Target, cell division protein BolA from Cellvibrionales: MSIDEIRALLELRFPATYIDVKYIGNQYLITVVDDKFVGKKPVQRQQLVYSALKQAIMCGTIHAVQIKTFSKNEWQQYTSNMG

Starting nanobody, numbered sequentially along its chain: EVQLVESGGGLVQPGGSLRLSCTTSTSIFGLYERGWYRQAPGKQRELVASIGSDGSTNYADSMKGRFTISRDNARNTVFLEMNNLTTEDTAVYYCNARFEINKYEGMIYWGQGTQVTVSS

Modelled complex:
């Protein structure tokens, strides 16, 4: 499953401010910025993103994924600290 | 890179038992959960059992009393003991590991799966 197909799966679940999908070092690196994450613990955020990718896992496409999740406010702070 | 290797699957008669093992290639900082899932032909992958870093366990209702999840932290291994197996338990069984890297980042690794076949 291509990066574009994975992004499309995420876009169906998250009308997100920002979605980034990369494939690096035999892992997918996924960043989702969405206020759906407000008030949720990291495990809950990971499970929301993971549920959107369930079909890709059934096909054996994804064996490892790193997930970054942010609310809009968290993303602004995170990117401001990165400069 | 963390790799998960399942073992212990195979062919077993109804009423029999199997013990599945899943070993990670390294210890994992931030590990909070290990789990076993299964996928039968034509069905969605479903949770069988999970075990938290604090030792708390969770079982799917249909598996309670027959299946036991346990872990050996020194060997980086999680186990699934399966008893009183029926043909309905035939599936590919997958393990996973879930961990937090920091407050924004998490990681999930999945194994390749091991086949369990219950047939007379």
């Amino acid at each position: 499953m291509s990066i574009d197909e994975i992004r499309a799966l995420l876009e169906l679940r998250f009308p997100a401010t920002y979605i980034d999908v990369k494939y690096i070092g035999n892992q997918y690196l996924i960043t989702v910025v969405d206020d759906k994450f407000v008030g949720k613990k990291p495990v809950q955020r990971q499970q929301l993103v993971y549920s959107a990718l369930k079909q890709a896992i059934m096909c054996g496409t994804i064996h490892a994924v790193q997930i970054k999740t942010f609310s809009k406010n968290e993303w602004q702070q995170y990117t401001s600290n990165m400069g | 890179e963390v790799q998960l290797v399942e073992s212990g699957g195979g062919l077993v008669q109804p009423g029999g038992s199997l013990r599945l093992s899943c070993t990670t290639s390294t210890s994992i900082f931030g590990l909070y959960e290990r789990g076993w899932y299964r996928q039968a032909p034509g069905k969605q992958r479903e949770l069988v059992a999970s075990i938290g870093s604090d030792g708390s366990t969770n079982y799917a209702d249909s598996m309670k009393g027959r299946f036991t999840i346990s872990r050996d932290n020194a060997r980086n291994t999680v186990f699934l003991e399966m008893n009183n197996l029926t043909t309905e338990d035939t599936a590919v069984y997958y393990c996973n590991a879930r961990f937090e890297i920091n407050k924004y980042e998490g990681m999930i690794y999945w194994g390749q799966g091991t086949q369990v076949t219950v047939s007379s």

All structures and effects on binding reported here were computed, and none was measured experimentally.

## Mutant 1

E100L and M107V replaced the binder's CDR3 residues Glu100, which lay against target Pro42, and Met107, which contacted target Val65 and Gln66. When modeled, the pair appeared to impair binding, so the starting design remained the running best. No reliable binding geometry emerged, leaving the cause unclear.

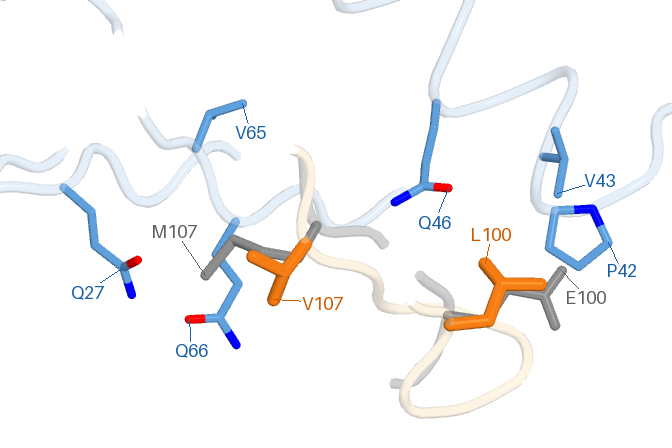
M107V and E100L near target Pro42, Val65 and Gln66, with old side chains gray, new ones orange and target residues blue. In every panel, a dashed line is a polar contact in that particular model; some don't hold up in repeat predictions, and the text doesn't count them.

## Mutant 2

This mutant combined Y32L, F99N, E105S and G106L. Tyr32 had contacted target Val43 and hydrogen-bonded to Gln46, which binder Phe99 grazed. Glu105 had formed a salt bridge with target Lys68, and Gly106 a backbone hydrogen bond with target Ile67.

The set was predicted to be affinity-enhancing and became the running best. Leu106 kept the backbone bond and covered target Pro42, Val43 and Gln46, while Ser105 hydrogen-bonded to target Gln66. Binder positions 32, 99 and 100 loosened their contacts. Burial of the nonpolar helix surface may have outweighed these losses and that of the salt bridge.

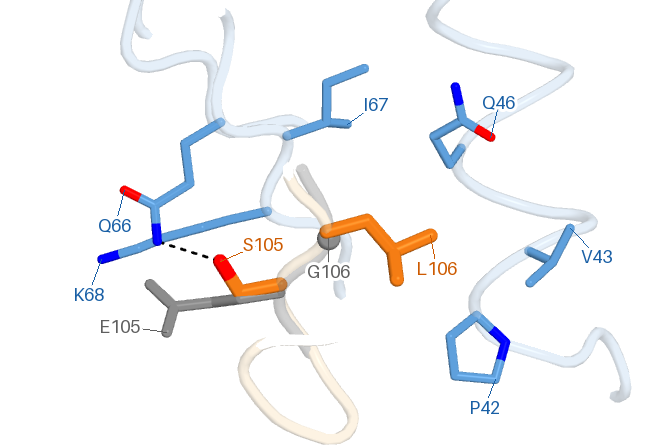
G106L and E105S with target Pro42, Val43, Gln46, Gln66 and Lys68.

## Mutant 3

R98G, E100W, Y104F and L106W all fell in CDR3. Arg98 had hydrogen-bonded to target Gln46, Glu100 had grazed target Pro42, and Leu106 had covered the same helix. Tyr104 had paired its backbone with target Thr69 and rested against Phe70, Glu74 and Tyr78.

Following these mutations, the complex showed greatly impaired predicted binding, and none was kept. The binder could not be placed with confidence. The added tryptophans may have crowded the helix.

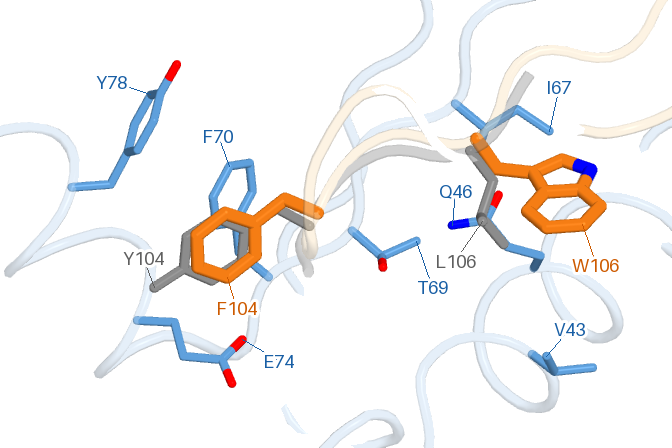
Y104F and L106W with target Val43, Gln46, Phe70, Glu74 and Tyr78.

## Mutant 4

E100L replaced the glutamate grazing target Pro42, and L106G removed the side chain covering Pro42, Val43 and Gln46. In terms of predicted binding, the pair was an improvement over the running best and was carried forward.

Leu100 now covered target Pro42 and Val43, binder Leu32 settled against Val43, and Gly106 retained its backbone bond. The nonpolar patch may have been better reached from position 100 than from 106.

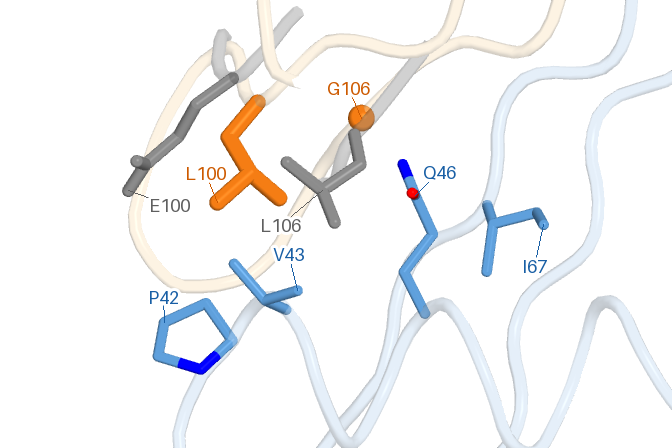
L106G and E100L with target Pro42, Val43, Gln46 and Ile67.

## Mutant 5

The mutations were I101D, Y104W and Y109W. Ile101 had lightly touched target Gln66, Tyr104 had lain against target Phe70 and Glu74, and Tyr109 had skimmed target His63 and Ala64.

The mutant gave a large predicted affinity loss and was discarded. It yielded no dependable complex, so poor fit of the larger rings and a cost from the new charge remained only possibilities.

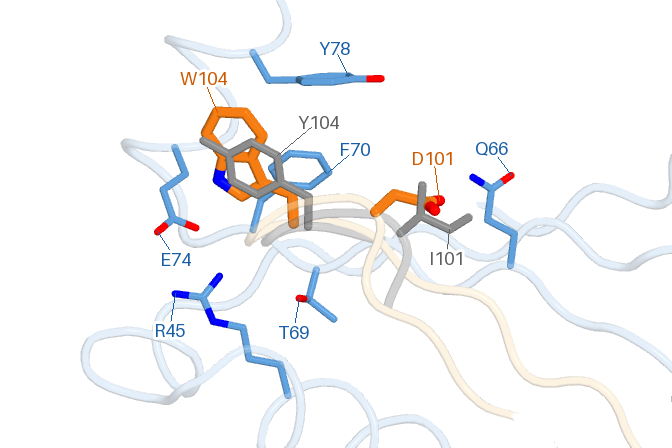
Y104W and I101D with target Gln66, Thr69, Phe70 and Glu74.

## Mutant 6

N99Q, S105V and M107V came together. Asn99 had made a backbone hydrogen bond to target Gln46, Ser105 had brushed the target strand from Gln66 to Lys68, and Met107 had contacted target Val65 and Gln66.

Taken as a set, the mutations appeared to favor binding in the model, giving a new running best. Val105 rested on target Gln66 and Lys68, Val107 rested on Gln66, and Gln99 had no persistent contact. Valine favors extended backbones and may have supported the strand pairing. E100L and M107V, unfavorable together in mutant 1, were now both present, suggesting that their effect depended on surrounding residues.

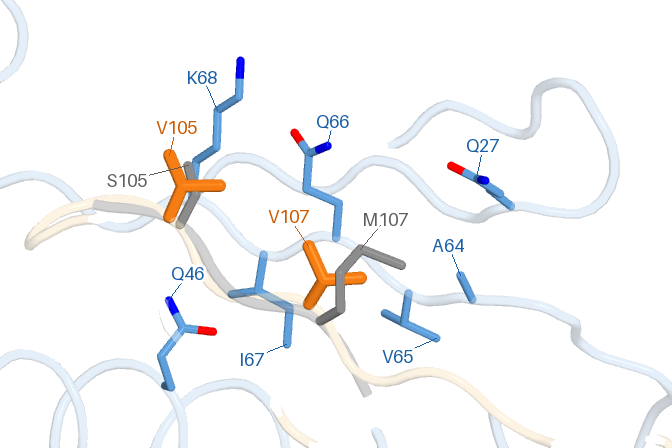
M107V and S105V with target Val65, Gln66, Ile67 and Lys68.

## Mutant 7

L32Q and L100S replaced leucines touching target Val43 and Pro42, while Y104P and G106P altered residues whose backbones paired with target Thr69 and Ile67. When modeled, this combination appeared to impair binding severely, and it was dropped.

No trustworthy pose was found. Proline lacks an amide hydrogen and probably disrupted the pairing, and the polar replacements were likely poor partners for the nonpolar patch.

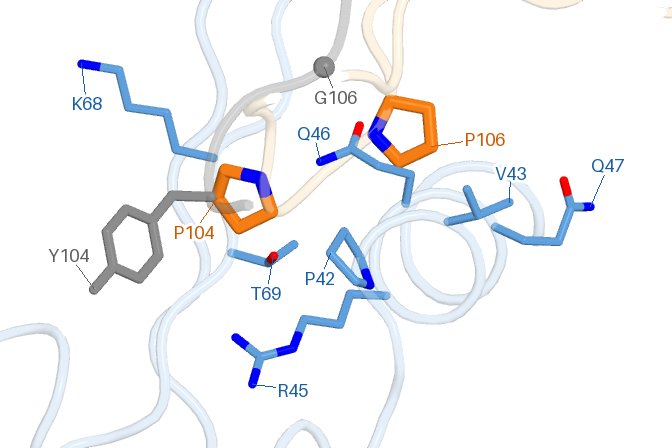
Y104P and G106P laid onto the earlier design's pose, near target Pro42, Gln46, Lys68 and Thr69.

## Mutant 8

L100Y, Y104I and G106M changed the leucine on target Pro42, the tyrosine on target Phe70 and Glu74, and the glycine paired with target Ile67. The set was predicted to be strongly affinity-reducing, and the running best stood.

The binder's placement was uncertain. Losing the ring at 104, or crowding between larger residues at 100 and 106, could have been responsible.

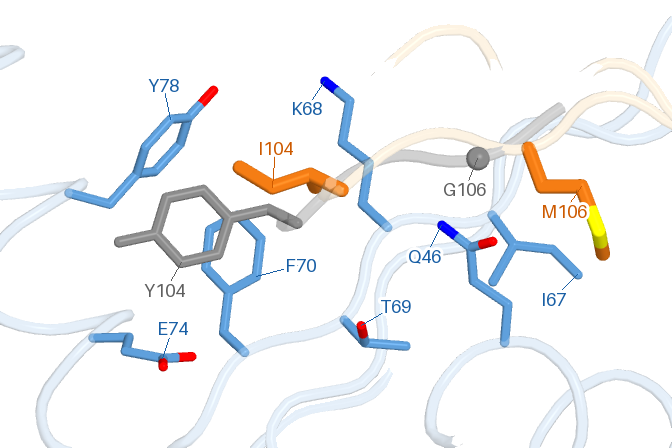
Y104I and G106M with target Gln46, Ile67, Phe70 and Glu74.

## Mutant 9

This mutant carried L31V and L32Y in CDR1 and K103R in CDR3. Leu31 had made no lasting contact, Leu32 had touched target Val43, and Lys103 had grazed target Pro42 and Thr69.

Following the mutations, the complex showed improved predicted binding and became the running best. Tyr32 kept the Val43 contact, Arg103 lay against target Pro42, and Val31 stayed uninvolved. Elsewhere, binder Gln44 gained a hydrogen bond to target Gln55, and binder Arg98 met target Tyr50. Fuller coverage of the helix may have contributed.

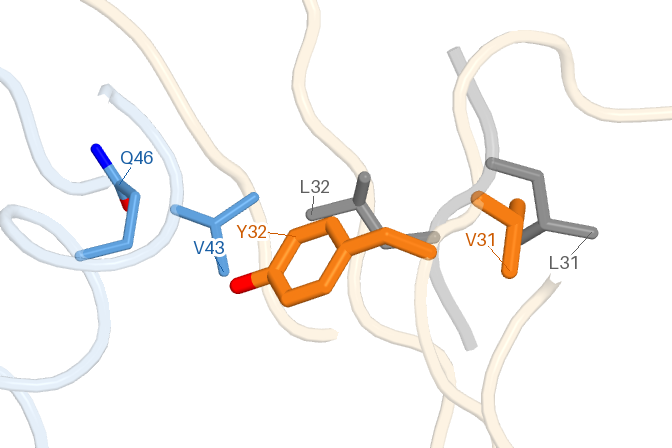
L32Y and L31V with target Val43 and Gln46.

## Mutant 10

R98V shortened the side chain lying on target Tyr50, and G106V added one where the backbone paired with target Ile67. For predicted binding, this was a step backward from the running best and was not retained.

Val106 kept the pairing and reached target Pro42 and Gln46, but Val98 had no stable contact. Framework contacts with target Gln55, Met58 and His63 also disappeared. Although binder Trp110 engaged Tyr50, the gains apparently did not compensate.

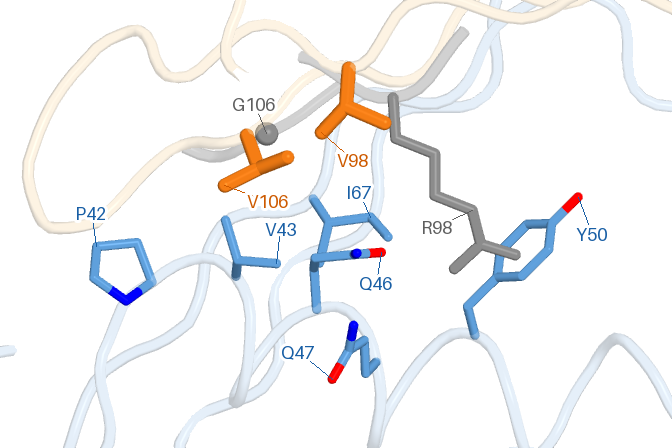
G106V and R98V with target Pro42, Gln46, Tyr50 and Ile67.

## Mutant 11

Y32R and L100F altered the residues covering target Pro42 and Val43. V105Y and G106R altered those lying along target Gln66, Ile67 and Lys68. The result was a large loss of predicted affinity, and the mutant was set aside.

No well-defined complex was obtained. Added charge beside the nonpolar patch and bulk along the paired strand were plausible causes.

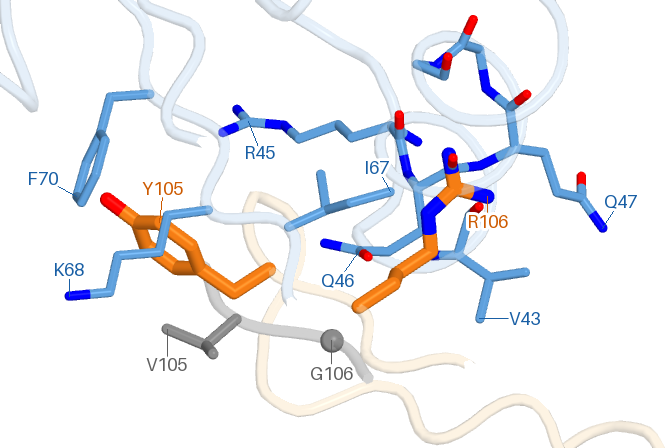
V105Y and G106R laid onto the earlier design's pose, near target Arg45, Gln46, Ile67 and Lys68.

## Mutant 12

E33L replaced a CDR1 glutamate that just reached target Gln47, and S56T a CDR2 serine with no consistent contact. Taken together, they appeared to disfavor binding strongly in the model and were rejected.

Neither new residue engaged the target, and binder Gln44 lost its hydrogen bond to target Gln55. These small contact changes did not explain so large an effect.

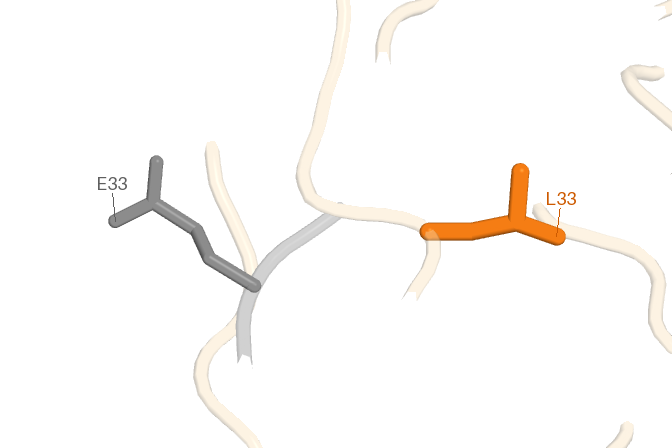
E33L, with the old binder laid onto the new pose and no target residue close enough to draw.

## Mutant 13

Y32Q, V105G and G106I changed the tyrosine on target Val43, the valine on target Gln66 and Lys68, and the glycine paired with target Ile67. As modeled, they appeared to weaken binding greatly, leaving the running best unchanged.

Ile106 covered target Pro42, Val43 and Gln46, but Gln32 and Gly105 made only glancing contacts, and binder Arg98 left target Tyr50. Packing at 106 probably could not replace what was lost elsewhere.

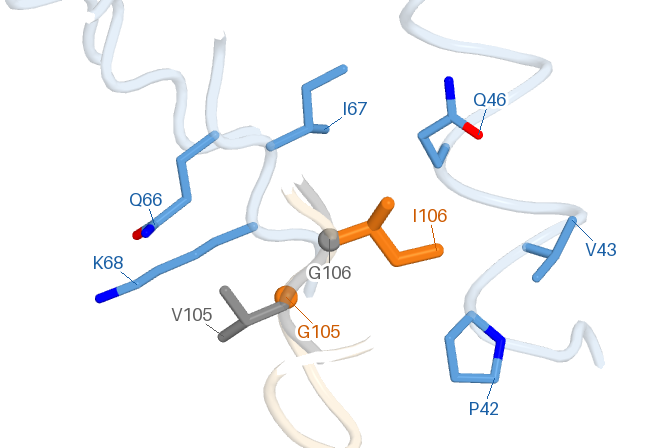
G106I and V105G with target Pro42, Val43, Gln46, Gln66 and Lys68.

## Mutant 14

Y32T and Y109I removed rings that had rested on target Val43 and Ala64, respectively. The pair was predicted to be affinity-reducing and was not adopted.

Thr32 only brushed target Val43, and Ile109 only brushed target His63. The smaller, branched side chains probably lacked the reach of tyrosine.

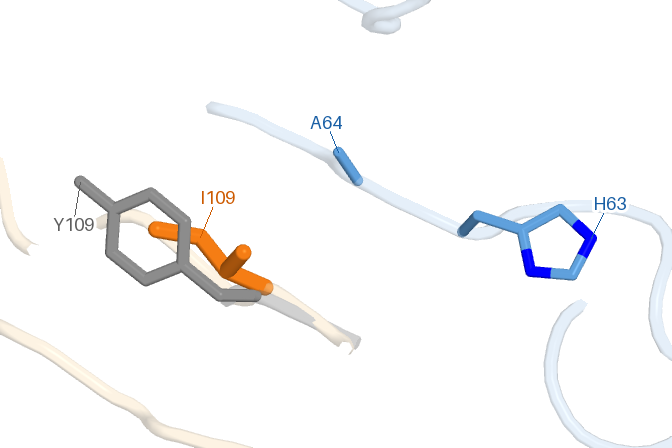
Y109I with target His63 and Ala64.

## Mutant 15

Y32W, R103L, V107Y and Y109S replaced residues touching target Val43, Pro42, Gln66 and Ala64, respectively. After these mutations, the complex showed impaired predicted binding, and the running best was retained.

Trp32, Leu103 and Tyr107 kept those contacts, with Trp32 also reaching target Gln47 and Tyr107 hydrogen-bonding to target Gln27. Ser109 scarcely reached Ala64, however, and framework hydrogen bonds to target His63 and Gln55 were lost. These losses may have outweighed the additions.

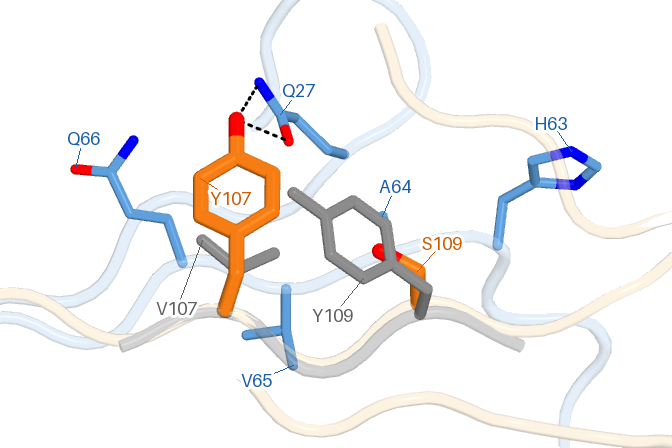
V107Y and Y109S with target Gln27, His63, Ala64 and Gln66.

## Mutant 16

R98Y, L100F and Y104I changed the arginine on target Tyr50, the leucine on target Pro42 and Val43, and the tyrosine on target Phe70 and Glu74. In predicted binding, this was a large step backward from the running best and was not kept.

The pose was unresolved, as in every mutant that replaced Tyr104. This suggested that the tyrosine helped anchor the loop, although it was never mutated alone.

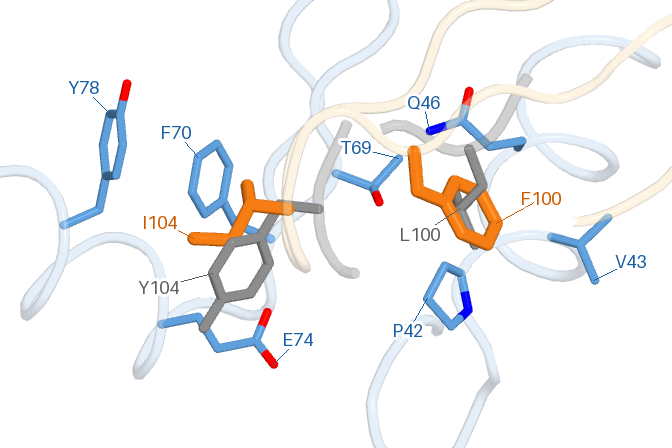
Y104I and L100F with target Pro42, Val43, Phe70 and Glu74.

## Overall best design

Mutant 9 was the overall best, with far better predicted binding than the start and a confidently modeled interface. Its net mutations were L31V, F99Q, E100L, K103R, E105V and M107V.

Its sequence: EVQLVESGGGLVQPGGSLRLSCTTSTSIFGVYERGWYRQAPGKQRELVASIGSDGSTNYADSMKGRFTISRDNARNTVFLEMNNLTTEDTAVYYCNARQLINRYVGVIYWGQGTQVTVSS

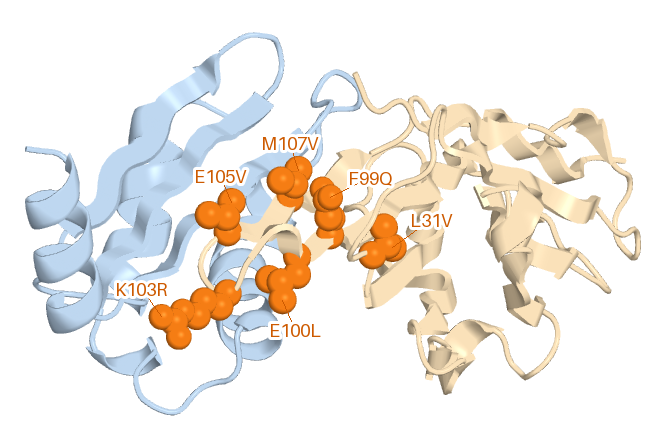
The final complex, with the target pale blue, the binder pale orange and side chains that differ from the start as orange spheres.

## What the predictions favored

Because mutations came in groups, preferences at single positions were inferred. The predictions favored an extended binder segment in which Tyr104, Gly106, Ile108 and Trp110 formed backbone hydrogen bonds with target Thr69, Ile67, Val65 and His63. Along it, they favored tyrosine at 104 against target Phe70 and Glu74, valines at 105 and 107 against target Gln66, and tyrosine at 109 against target Ala64.

The target's Pro42 and Val43 patch was best covered by binder Tyr32, Leu100 and Arg103, which offered a ring, a nonpolar side chain and a long aliphatic stem. Binder Arg98 and Ile108 covered target Tyr50, while framework Gln44 and Arg45 met target Gln55 and Met58. Glycine was preferred at 106 in combination with Leu100, although leucine there had been part of an earlier gain.

The predictions argued against replacing Tyr104 or Arg98, placing proline in the paired strand or aromatic residues at 100, shrinking Tyr109, and using glutamine, threonine or arginine at 32. Once Leu100 covered the helix, they also disfavored every combination that added a side chain at 106.